The binder, an antibody Fv, covers a largely helical face of a PIN domain nuclease from Capnocytophaga, where many acidic side chains lie among patches of exposed hydrophobic ones. Every structure and binding outcome here is a computer prediction, and none has been measured.

Target sequence: MIVIADSNIFFGSLIAPNGELASILKDKNMQFMAPDYIIEEVKDHLDTIKKKRKKDKTNRQILADLALLLKNITVVPLEDLSNKNIQKAFSIVKDIDEDDYPFIAMHLQYKHKIWSRDEDLIEGLTQKGYGHFFTSTEELKKHLYKKKK

Starting design: VH: DVQLQESGPSLVKPSQTLSLTCSVTGDLITIDKWSWIRKFPGNRLEYMGYVFFQGRTFYNPSLKSRISITRDTSKNQYYLDLNSVTTEDTATYYCANKGAKYWGQGTLVTVSA VL: DIVLTQSPATLSVTPGNSVSLSCRASQSVGKNLHWYQQKSHESPRLLIKYATKRASGIPSRFSGSGSGTDFTLSINSVETEDFGMYFCQQRFSRLPTFGGGTKLEIK

The predicted pose of the binder on its target:
């Protein structure tokens, strides 16, 4: 099972490295993809990540943590996505949150579901008939439970 | 704060290799795209290429047989090698991250006999 | 390659007035169009990313608009530190390209 992880999965994992999101993201029975866009998103939100952490870390330390998370994740440059899929993704999501088009484009191209915690994005796309793009933390937990059996 | 600084020769003879170093402080080079961009006389900017995660590269097709961009993560540096230069390679060379939020100061490289 | 055409090449303005700079792409780049300022003897400075989003630390007098092929950088109430070169860049295609620039100079 290959799953596309959104920026909020990485934010949560960097904020709480021993939390549920981080545990799932690091589980070797999962295969994750992410657009390189998440690197820019983390860099743009370093102050927010630092504020929400229990233990202080510098920007350098948080980015080192990100590099470790990405070591076993397939990071796809946006340039590898087709123009057709980029344009379609932008059209689908621009009235909800145009910044999320990279994740939609990856789904259109690779057909893997998106693991997102962005309720506005999920609700907005579900109302447009695109709810099937997404998977949930509960679905991933069920998958991991089966794999361990 | 992220800072980038170019270093290398300011004068290179035709047919030689232009070699530049970009030193990065305040950020790790391991996970972003780290670029070389040059500005010709007359204010024309040209994107030369990048080195990326796990050492993957992209090169401008117009340069692809002459260009090499490499990195050394232990020194937090990345490098430009441009082979077989001509006077048309005279430009100010910048290092930058690909999002181009951070740029080096630029270094003028003159190619002349 | 995607060609970006900036106009005008030179724009003379009295401080306090507002201006608009144009960038036109030879084919659609969606919103993957970015604006830079470069003053004499300085490195380029990112102003606007993804057509409309100000980069951190950029004053609110700078704004961007457009999508597809036609893009505008607007500067409300130009200040003396705003004079210099302005470049657009697309990152839609695998090879990023730059416009030829607009010089903003004091009238």
């Amino acid at each position: 099972m290959i799953v596309i992880a959104d920026s909020n999965i990485f934010f949560g994992s960097l904020i709480a490295p021993n939390g549920e999101l981080a545990s799932i993201l690091k589980d070797k029975n999962m295969q994750f993809m992410a657009p390189d866009y998440i690197i820019e998103e983390v860099k743009d939100h370093l102050d927010t990540i630092k504020k929400k952490r229990k233990k202080d870390k510098t920007n350098r330390q948080i980015l080192a943590d990100l590099a470790l998370l990405l070591k076993n994740i397939t990071v796809v440059p946006l340039e590898d996505l087709s123009n057709k899929n980029i344009q379609k993704a932008f059209s689908i999501v621009k009235d909800i949150d145009e910044d999320d088009y990279p994740f939609i484009a990856m789904h259109l191209q690779y057909k893997h579901k998106i693991w997102s915690r962005d309720e506005d994005l999920i609700e907005g796309l579900t109302q447009k008939g695109y709810g099937h793009f997404f998977t949930s933390t509960e679905e991933l937990k069920k998958h991991l439970y089966k794999k361990k059996k | 704060d992220v800072q980038l600084q170019e270093s290398g020769p300011s004068l290179v003879k035709p047919s030689q290799t232009l070699s530049l170093t970009c030193s990065v402080t305040g950020d790790l080079i391991t996970i972003d795209k780290w670029s070389w961009i040059r500005k010709f006389p007359g204010n024309r900017l040209e994107y030369m290429g990048y080195v990326f995660f796990q050492g993957r590269t992209f090169y401008n097709p117009s340069l692809k047989s002459r260009i090499s961009i490499t990195r050394d993560t232990s020194k937090n540096q990345y490098y430009l090698d441009l082979n077989s230069v001509t006077t048309e390679d005279t430009a100010t060379y910048y290092c930058a991250n690909k999002g181009a939020k951070y740029w080096g100061q630029g270094t003028l490289v003159t190619v002349s006999a | 390659d995607i060609v970006l055409t900036q106009s005008p090449a030179t724009l003379s303005v009295t401080p306090g007035n507002s201006v608009s700079l144009s960038c036109r792409a030879s084919q659609s780049v969606g919103k993957n169009l970015h604006w830079y300022q470069q003053k004499s003897h300085e490195s380029p400075r990112l102003l606007i990313k993804y057509a409309t989003k100000r980069a951190s630390g950029i004053p609110s007098r700078f704004s961007g608009s457009g999508s597809g092929t036609d893009f505008t950088l607007s500067i409300n109430s130009v200040e003396t530190e705003d004079f210099g070169m302005y470049f657009c860049q697309q990152r839609f295609s695998r090879l990023p390209t730059f416009g030829g620039g607009t010089k903003l100079e004091i009238k």

Numbering runs sequentially along each chain. Binder residues are marked VH or VL, and all others belong to the target. The starting design is the first lead.

## Design 1: VH 28

The mutation is VH leucine 28 to phenylalanine, in CDR-H1, where the leucine rests against target Ala64. Predicted affinity is essentially unchanged, so the leucine stays.

The ring reaches Arg60 and Leu63 as well as Ala64, but nearby VH Ile31 loses touch with Leu66. The gain and the loss may simply cancel.

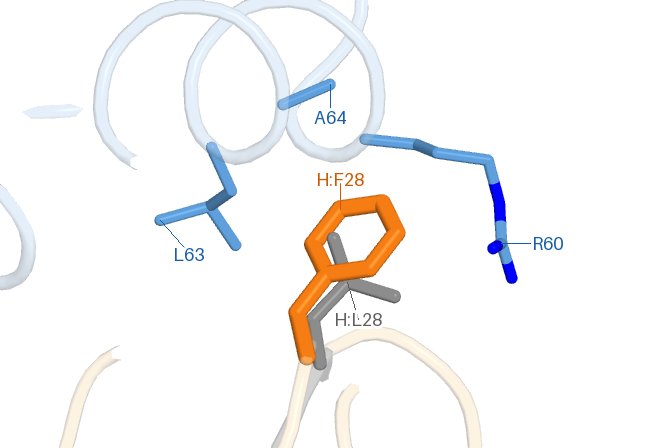
VH leucine 28 to phenylalanine beside target Arg60, Leu63 and Ala64, with the old side chain gray, the new one orange and target residues blue. In every panel, a dashed line is a polar contact in that particular model; only those that persist from model to model count as bonds in the text.

## Design 2: VL 30 and VL 92

This design combines VL glycine 30 to phenylalanine (CDR-L1) with VL phenylalanine 92 to threonine (CDR-L3). The glycine makes no consistent contact, while the original phenylalanine lies against target Asn83 and Gln87. The pair ranks higher and becomes the current lead.

VL Phe30 settles against Ile86, Gln87, Phe90 and Tyr101, whereas VL Thr92 only grazes Glu79 and Asn83. VH Leu28 and VH Ile31 also pick up Leu63. Covering a hydrophobic patch with an aromatic ring is a plausible source of the gain, though neither mutation is tested alone.

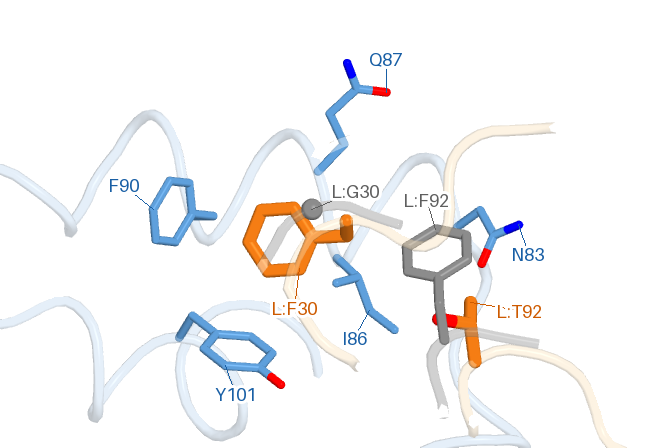
VL glycine 30 to phenylalanine and VL phenylalanine 92 to threonine, with target Asn83, Ile86, Gln87, Phe90 and Tyr101.

## Design 3: VH 27 and VH 52

Here the mutations are VH aspartate 27 to serine (CDR-H1) and VH phenylalanine 52 to tryptophan (CDR-H2). The aspartate forms a salt bridge with target Lys43, and the phenylalanine sits on Val75 and Pro77. Predicted affinity decreases sharply, and both are dropped.

The complex cannot be modelled reliably, so there are no new contacts to interpret. Serine gives up a charge and tryptophan may be too bulky, but either could be responsible.

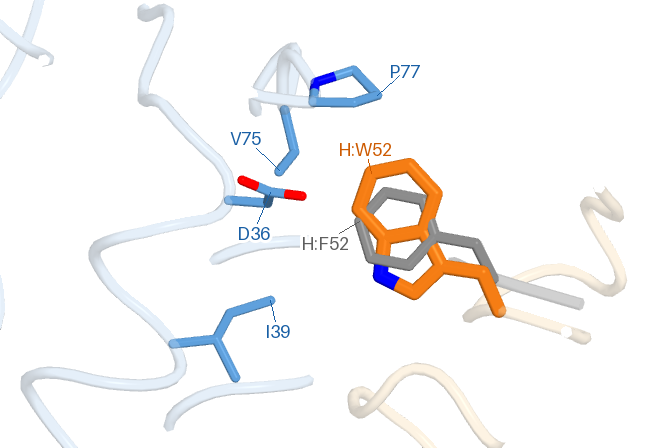
VH phenylalanine 52 to tryptophan, shown with target Asp36, Ile39, Val75 and Pro77.

## Design 4: VL 49 and VL 94

VL lysine 49 to valine, in the framework, comes with VL arginine 94 to glutamate, in CDR-L3. The lysine forms salt bridges with target Glu40 and Asp44, and the arginine with Asp80. The combination is computed to be unfavorable and is set aside.

VL Val49 has no lasting contact, and VL Glu94 just brushes Glu79. VL Tyr50 also comes off Tyr37, and VH Tyr50 loses a hydrogen bond to Glu79. Removing positive charge opposite an acidic surface, while adding negative charge, is the likely problem.

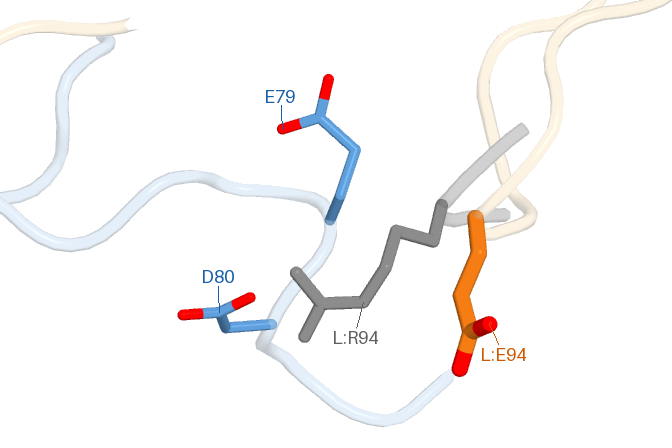
VL arginine 94 to glutamate next to target Glu79 and Asp80.

## Design 5: VH 28 and VH 56

Next are VH leucine 28 to alanine and, in CDR-H2, VH arginine 56 to tyrosine. In the current lead, the leucine touches target Arg60, Leu63 and Ala64, while the arginine lies on Pro77 and pairs with Asp80. This design ranks lower, so the lead holds.

Alanine hardly reaches Arg60, and tyrosine keeps Pro77 but forfeits the salt bridge. Elsewhere, VH Asp27 parts from Lys43, VH Ile31 from Leu63 and VL Phe30 from Phe90. Since phenylalanine is tolerated at VH 28, alanine may be too small, although the lost charge could also contribute.

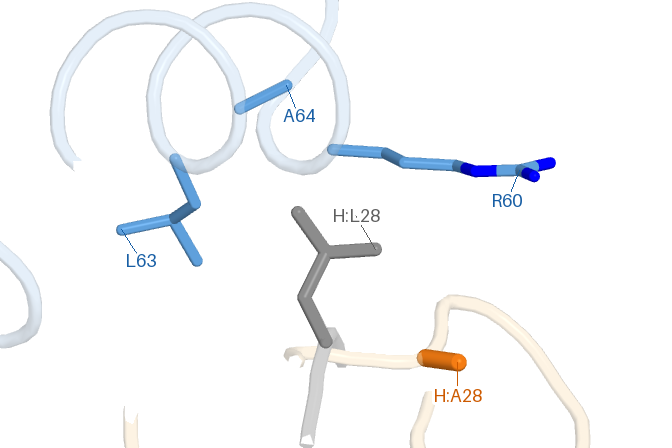
VH leucine 28 to alanine, with target Arg60, Leu63 and Ala64.

## Design 6: VH 31 and VL 53

This one pairs VH isoleucine 31 to methionine (CDR-H1) with VL lysine 53 to isoleucine (CDR-L2). VH Ile31 nestles against target Leu63, Leu66 and Ala67, and VL Lys53 makes a salt bridge with Asp99. The changes are computed to be strongly unfavorable, and neither is kept.

No dependable binding mode emerges. Flexible methionine might fit the helix less well than a compact, branched side chain, and isoleucine cannot pair with Asp99, but these effects cannot be separated.

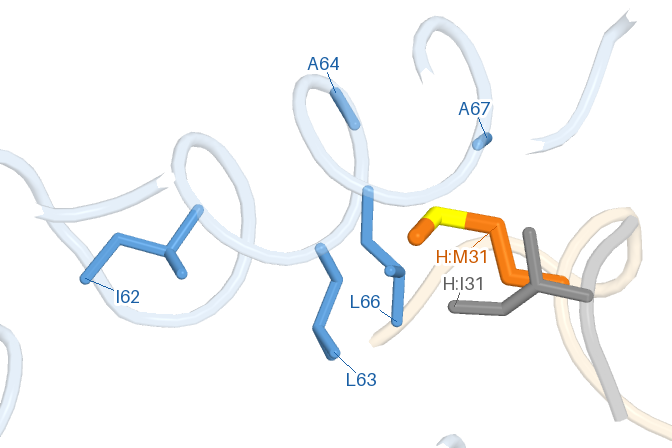
VH isoleucine 31 to methionine, laid onto the earlier design's pose, with target Ile62, Leu63, Ala64, Leu66 and Ala67.

## Design 7: VH 31 and VH 54

VH isoleucine 31 to phenylalanine is tried with VH glutamine 54 to tyrosine, in CDR-H2. The isoleucine contacts target Leu63, Leu66 and Ala67, while the glutamine only skims Lys71. The design ranks far below the current lead and is discarded.

Its position on the target is too uncertain to assign contacts. Both replacements for VH Ile31 appear in designs with large predicted losses, which suggests a shape-sensitive site, though each comes with another mutation.

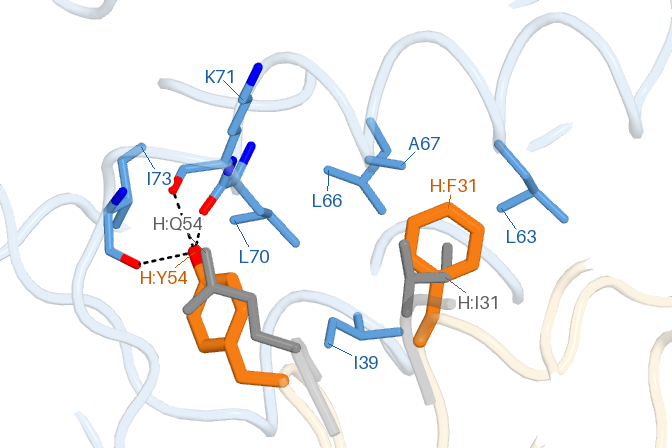
VH isoleucine 31 to phenylalanine and VH glutamine 54 to tyrosine, with target Ile39, Leu63, Leu66, Ala67, Leu70, Lys71 and Ile73.

## Design 8: VL 49 and VL 50

The mutations are VL lysine 49 to asparagine and, in CDR-L2, VL tyrosine 50 to valine. The lysine pairs with target Glu40 and Asp44. The tyrosine lies against Tyr37 and Glu40 and hydrogen-bonds to the latter. There is a large decrease in predicted affinity, leaving the lead unchanged.

Neither replacement keeps a stable contact. VL Phe30 loses Ile86, VL Lys31 loses Phe90 and Glu98, and VH Asp32 ends up near the like-charged Glu40. Stripping these partners from Glu40 seems to loosen much of the VL side.

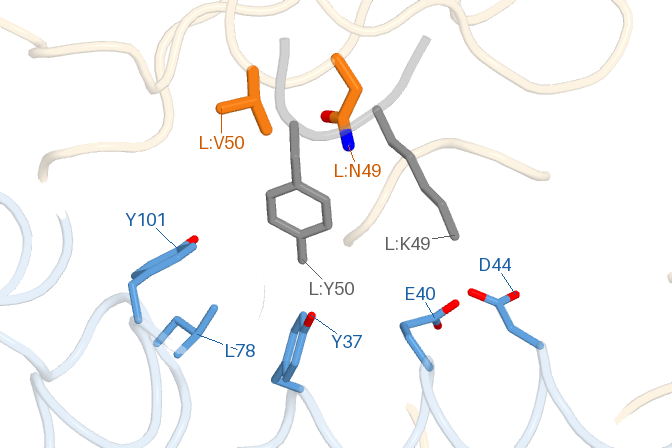
VL lysine 49 to asparagine and VL tyrosine 50 to valine, with target Tyr37, Glu40, Asp44, Leu78 and Tyr101.

## Design 9: VL 28 and VL 49

VL serine 28 to threonine (CDR-L1) accompanies VL lysine 49 to tyrosine. The serine is in marginal contact with target Asn83, and the lysine bridges Glu40 and Asp44. This design ranks much lower and goes no further.

The prediction yields no trustworthy arrangement of the complex. Valine, asparagine and tyrosine at VL 49 all lack the positive charge and all appear in lower-ranking designs. That implicates the lysine's salt bridges, although it is never replaced alone.

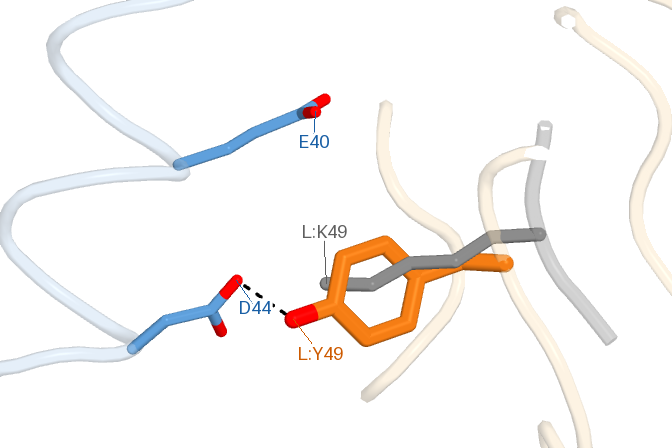
VL lysine 49 to tyrosine beside target Glu40 and Asp44.

## Design 10: VH 33

The only mutation is VH lysine 33 to tyrosine, in CDR-H1. The lysine forms salt bridges with target Asp36 and Glu79 and touches Pro77. Predicted affinity increases, making this the current lead.

The tyrosine lies against Asp36 and hydrogen-bonds to it, while VH Lys98 in CDR-H3 takes over the salt bridge to that residue. New hydrogen bonds join the VH Ile31 backbone to Lys43, and VH Gln54 to the Leu70 backbone. Some contacts go, including VH Asp27 with Lys43 and VH Tyr50 with Glu79. The lysine is probably dispensable because another can supply the charge, leaving the ring to add packing.

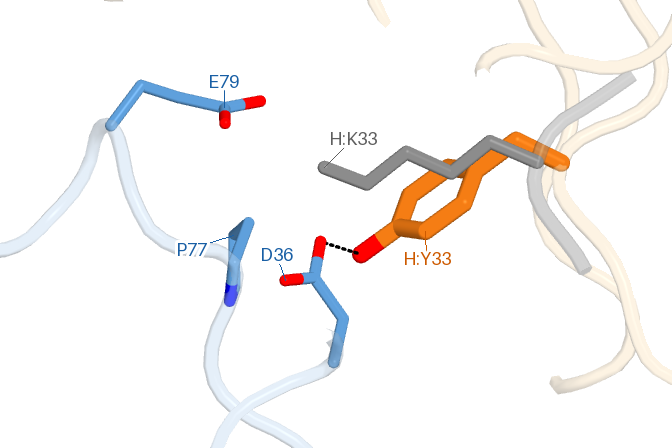
VH lysine 33 to tyrosine, with target Asp36, Pro77 and Glu79.

## Design 11: VH 56

VH arginine 56 to glutamate reverses the charge of a residue that, in the current lead, rests on target Pro77. The change is computed to be roughly neutral and is not carried forward.

The glutamate finds no regular partner. VH Asp27 regains Lys43 and VH Gln54 bonds to the Ile73 backbone, while VH Tyr33 and the VH Ile31 backbone lose their hydrogen bonds. The arginine has no salt bridge in this lead, which may explain why the reversal matters so little.

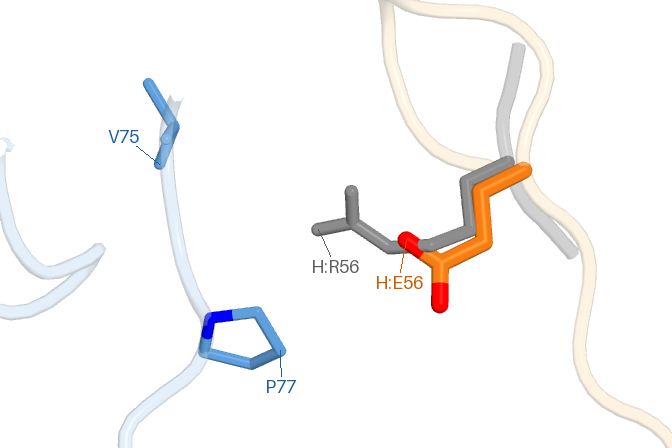
VH arginine 56 to glutamate near target Val75 and Pro77.

## Design 12: VL 31

With VL lysine 31 to isoleucine, the residue replaced is a CDR-L1 lysine lying against target Phe90. The design ranks about level with the current lead, which is retained.

Isoleucine touches both Phe90 and Tyr101. Farther away, VH Lys101 gains a salt bridge to Asp44, and VH Tyr33 loses its hydrogen bond to Asp36. A branched hydrophobic side chain apparently serves about as well here as the lysine's aliphatic stem.

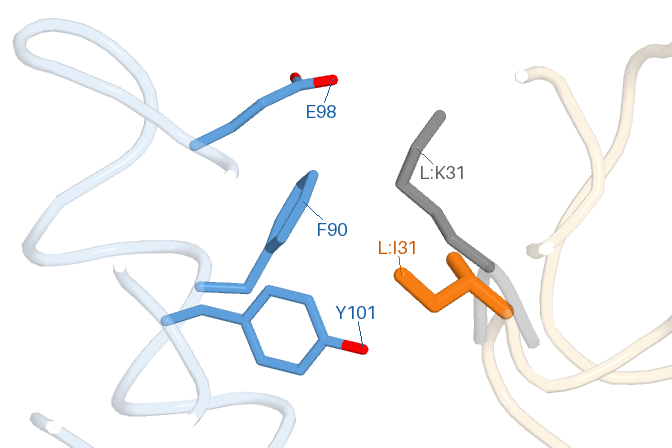
VL lysine 31 to isoleucine, with target Phe90, Glu98 and Tyr101.

## Design 13: VH 30 and VL 92

VH threonine 30 to serine (CDR-H1) is combined with VL threonine 92 to arginine. The former has no persistent contact, and the latter only grazes target Glu79 and Asn83. The result is a large increase in predicted affinity, and this design takes over as the current lead.

VL Arg92 hydrogen-bonds to Asn83 and to the backbone of Leu78 and Leu81, and it packs against Ile86. VH Ser30 just brushes Ala67. VH Asp27 recovers its salt bridge with Lys43, while VH Tyr33 loses its hydrogen bond to Asp36. Arginine can donate hydrogen bonds to backbone carbonyls that threonine is too short to reach and phenylalanine cannot satisfy. That makes it the likelier contributor, though the serine's share is unknown.

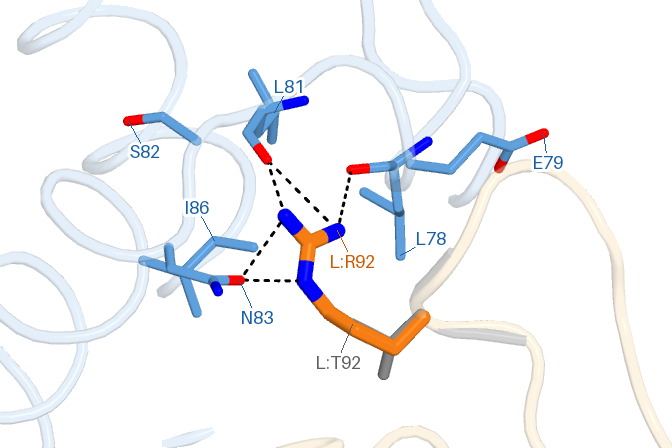
VL threonine 92 to arginine, with target Leu78, Glu79, Leu81, Ser82, Asn83 and Ile86.

## Design 14: VL 30 and VL 50

This design has VL phenylalanine 30 to leucine and VL tyrosine 50 to glycine. The phenylalanine covers target Asn83, Ile86, Gln87 and Phe90, and the tyrosine contacts Tyr37 and hydrogen-bonds to Glu40. The pair is computed to be unfavorable and is not adopted.

Leucine keeps Asn83, Ile86 and Gln87 but misses Phe90, and glycine makes no sustained contact. VH Phe52 also slips off Ile39, and VH Arg56 off Pro77. Losing either ring could account for the decline.

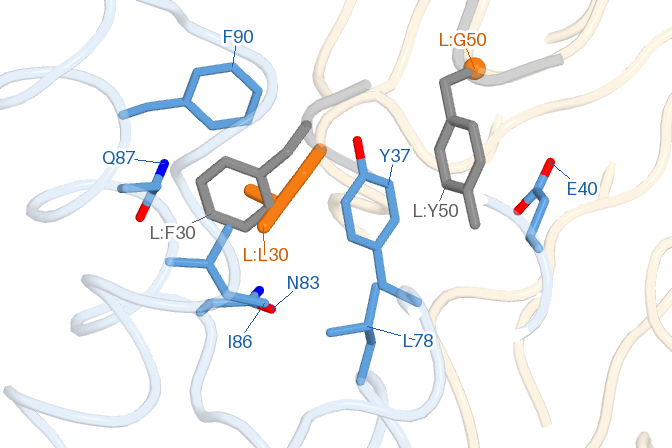
VL phenylalanine 30 to leucine and VL tyrosine 50 to glycine, with target Tyr37, Glu40, Leu78, Asn83, Ile86, Gln87 and Phe90.

## What the predictions favor

Design 13 is the best overall, ranking far above the start with a confidently modelled interface. It differs from the start at VH Ser30, VH Tyr33, VL Phe30 and VL Arg92.

Final design: VH: DVQLQESGPSLVKPSQTLSLTCSVTGDLISIDYWSWIRKFPGNRLEYMGYVFFQGRTFYNPSLKSRISITRDTSKNQYYLDLNSVTTEDTATYYCANKGAKYWGQGTLVTVSA VL: DIVLTQSPATLSVTPGNSVSLSCRASQSVFKNLHWYQQKSHESPRLLIKYATKRASGIPSRFSGSGSGTDFTLSINSVETEDFGMYFCQQRRSRLPTFGGGTKLEIK

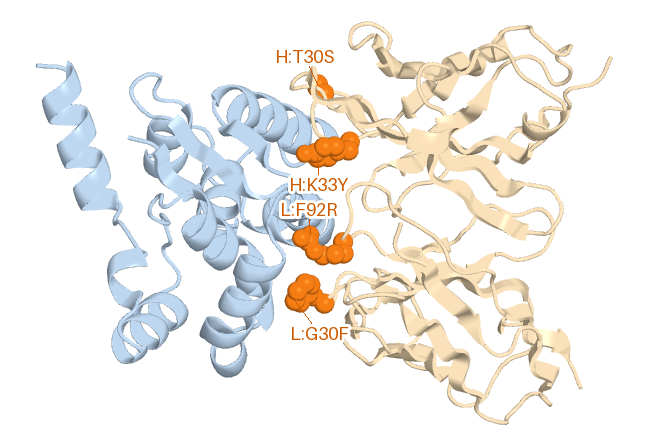
The whole final complex, with the target pale blue, the binder pale orange and side chains that differ from the start as orange spheres.

On the VL side, the predictions favor an aromatic ring at VL 30 against target Ile86 and Phe90, and arginine at VL 92 reaching the backbone of Leu78 and Leu81. The acidic surface suits VL Lys49 and VL Tyr50 around Glu40, with VL Lys53 facing Asp99 and VL Arg94 facing Asp80.

On the VH side, they favor tyrosine at VH 33 against Asp36, with VH Lys98 supplying the charge. Leucine or phenylalanine at VH 28 and isoleucine at VH 31 cover the helix around Leu63, while VH Phe52 sits on Val75 and VH Asp27 pairs with Lys43. VL 31 and VH 56 each tolerate a very different side chain.

The changes to avoid are removing the charge at VL 49, shrinking VL 50 or VH 28, making VL 94 acidic, and putting larger or longer side chains at VH 31 or VH 52. These cautions all come from paired mutations, so they are less certain than the predicted benefit of VH Tyr33, which is tested alone.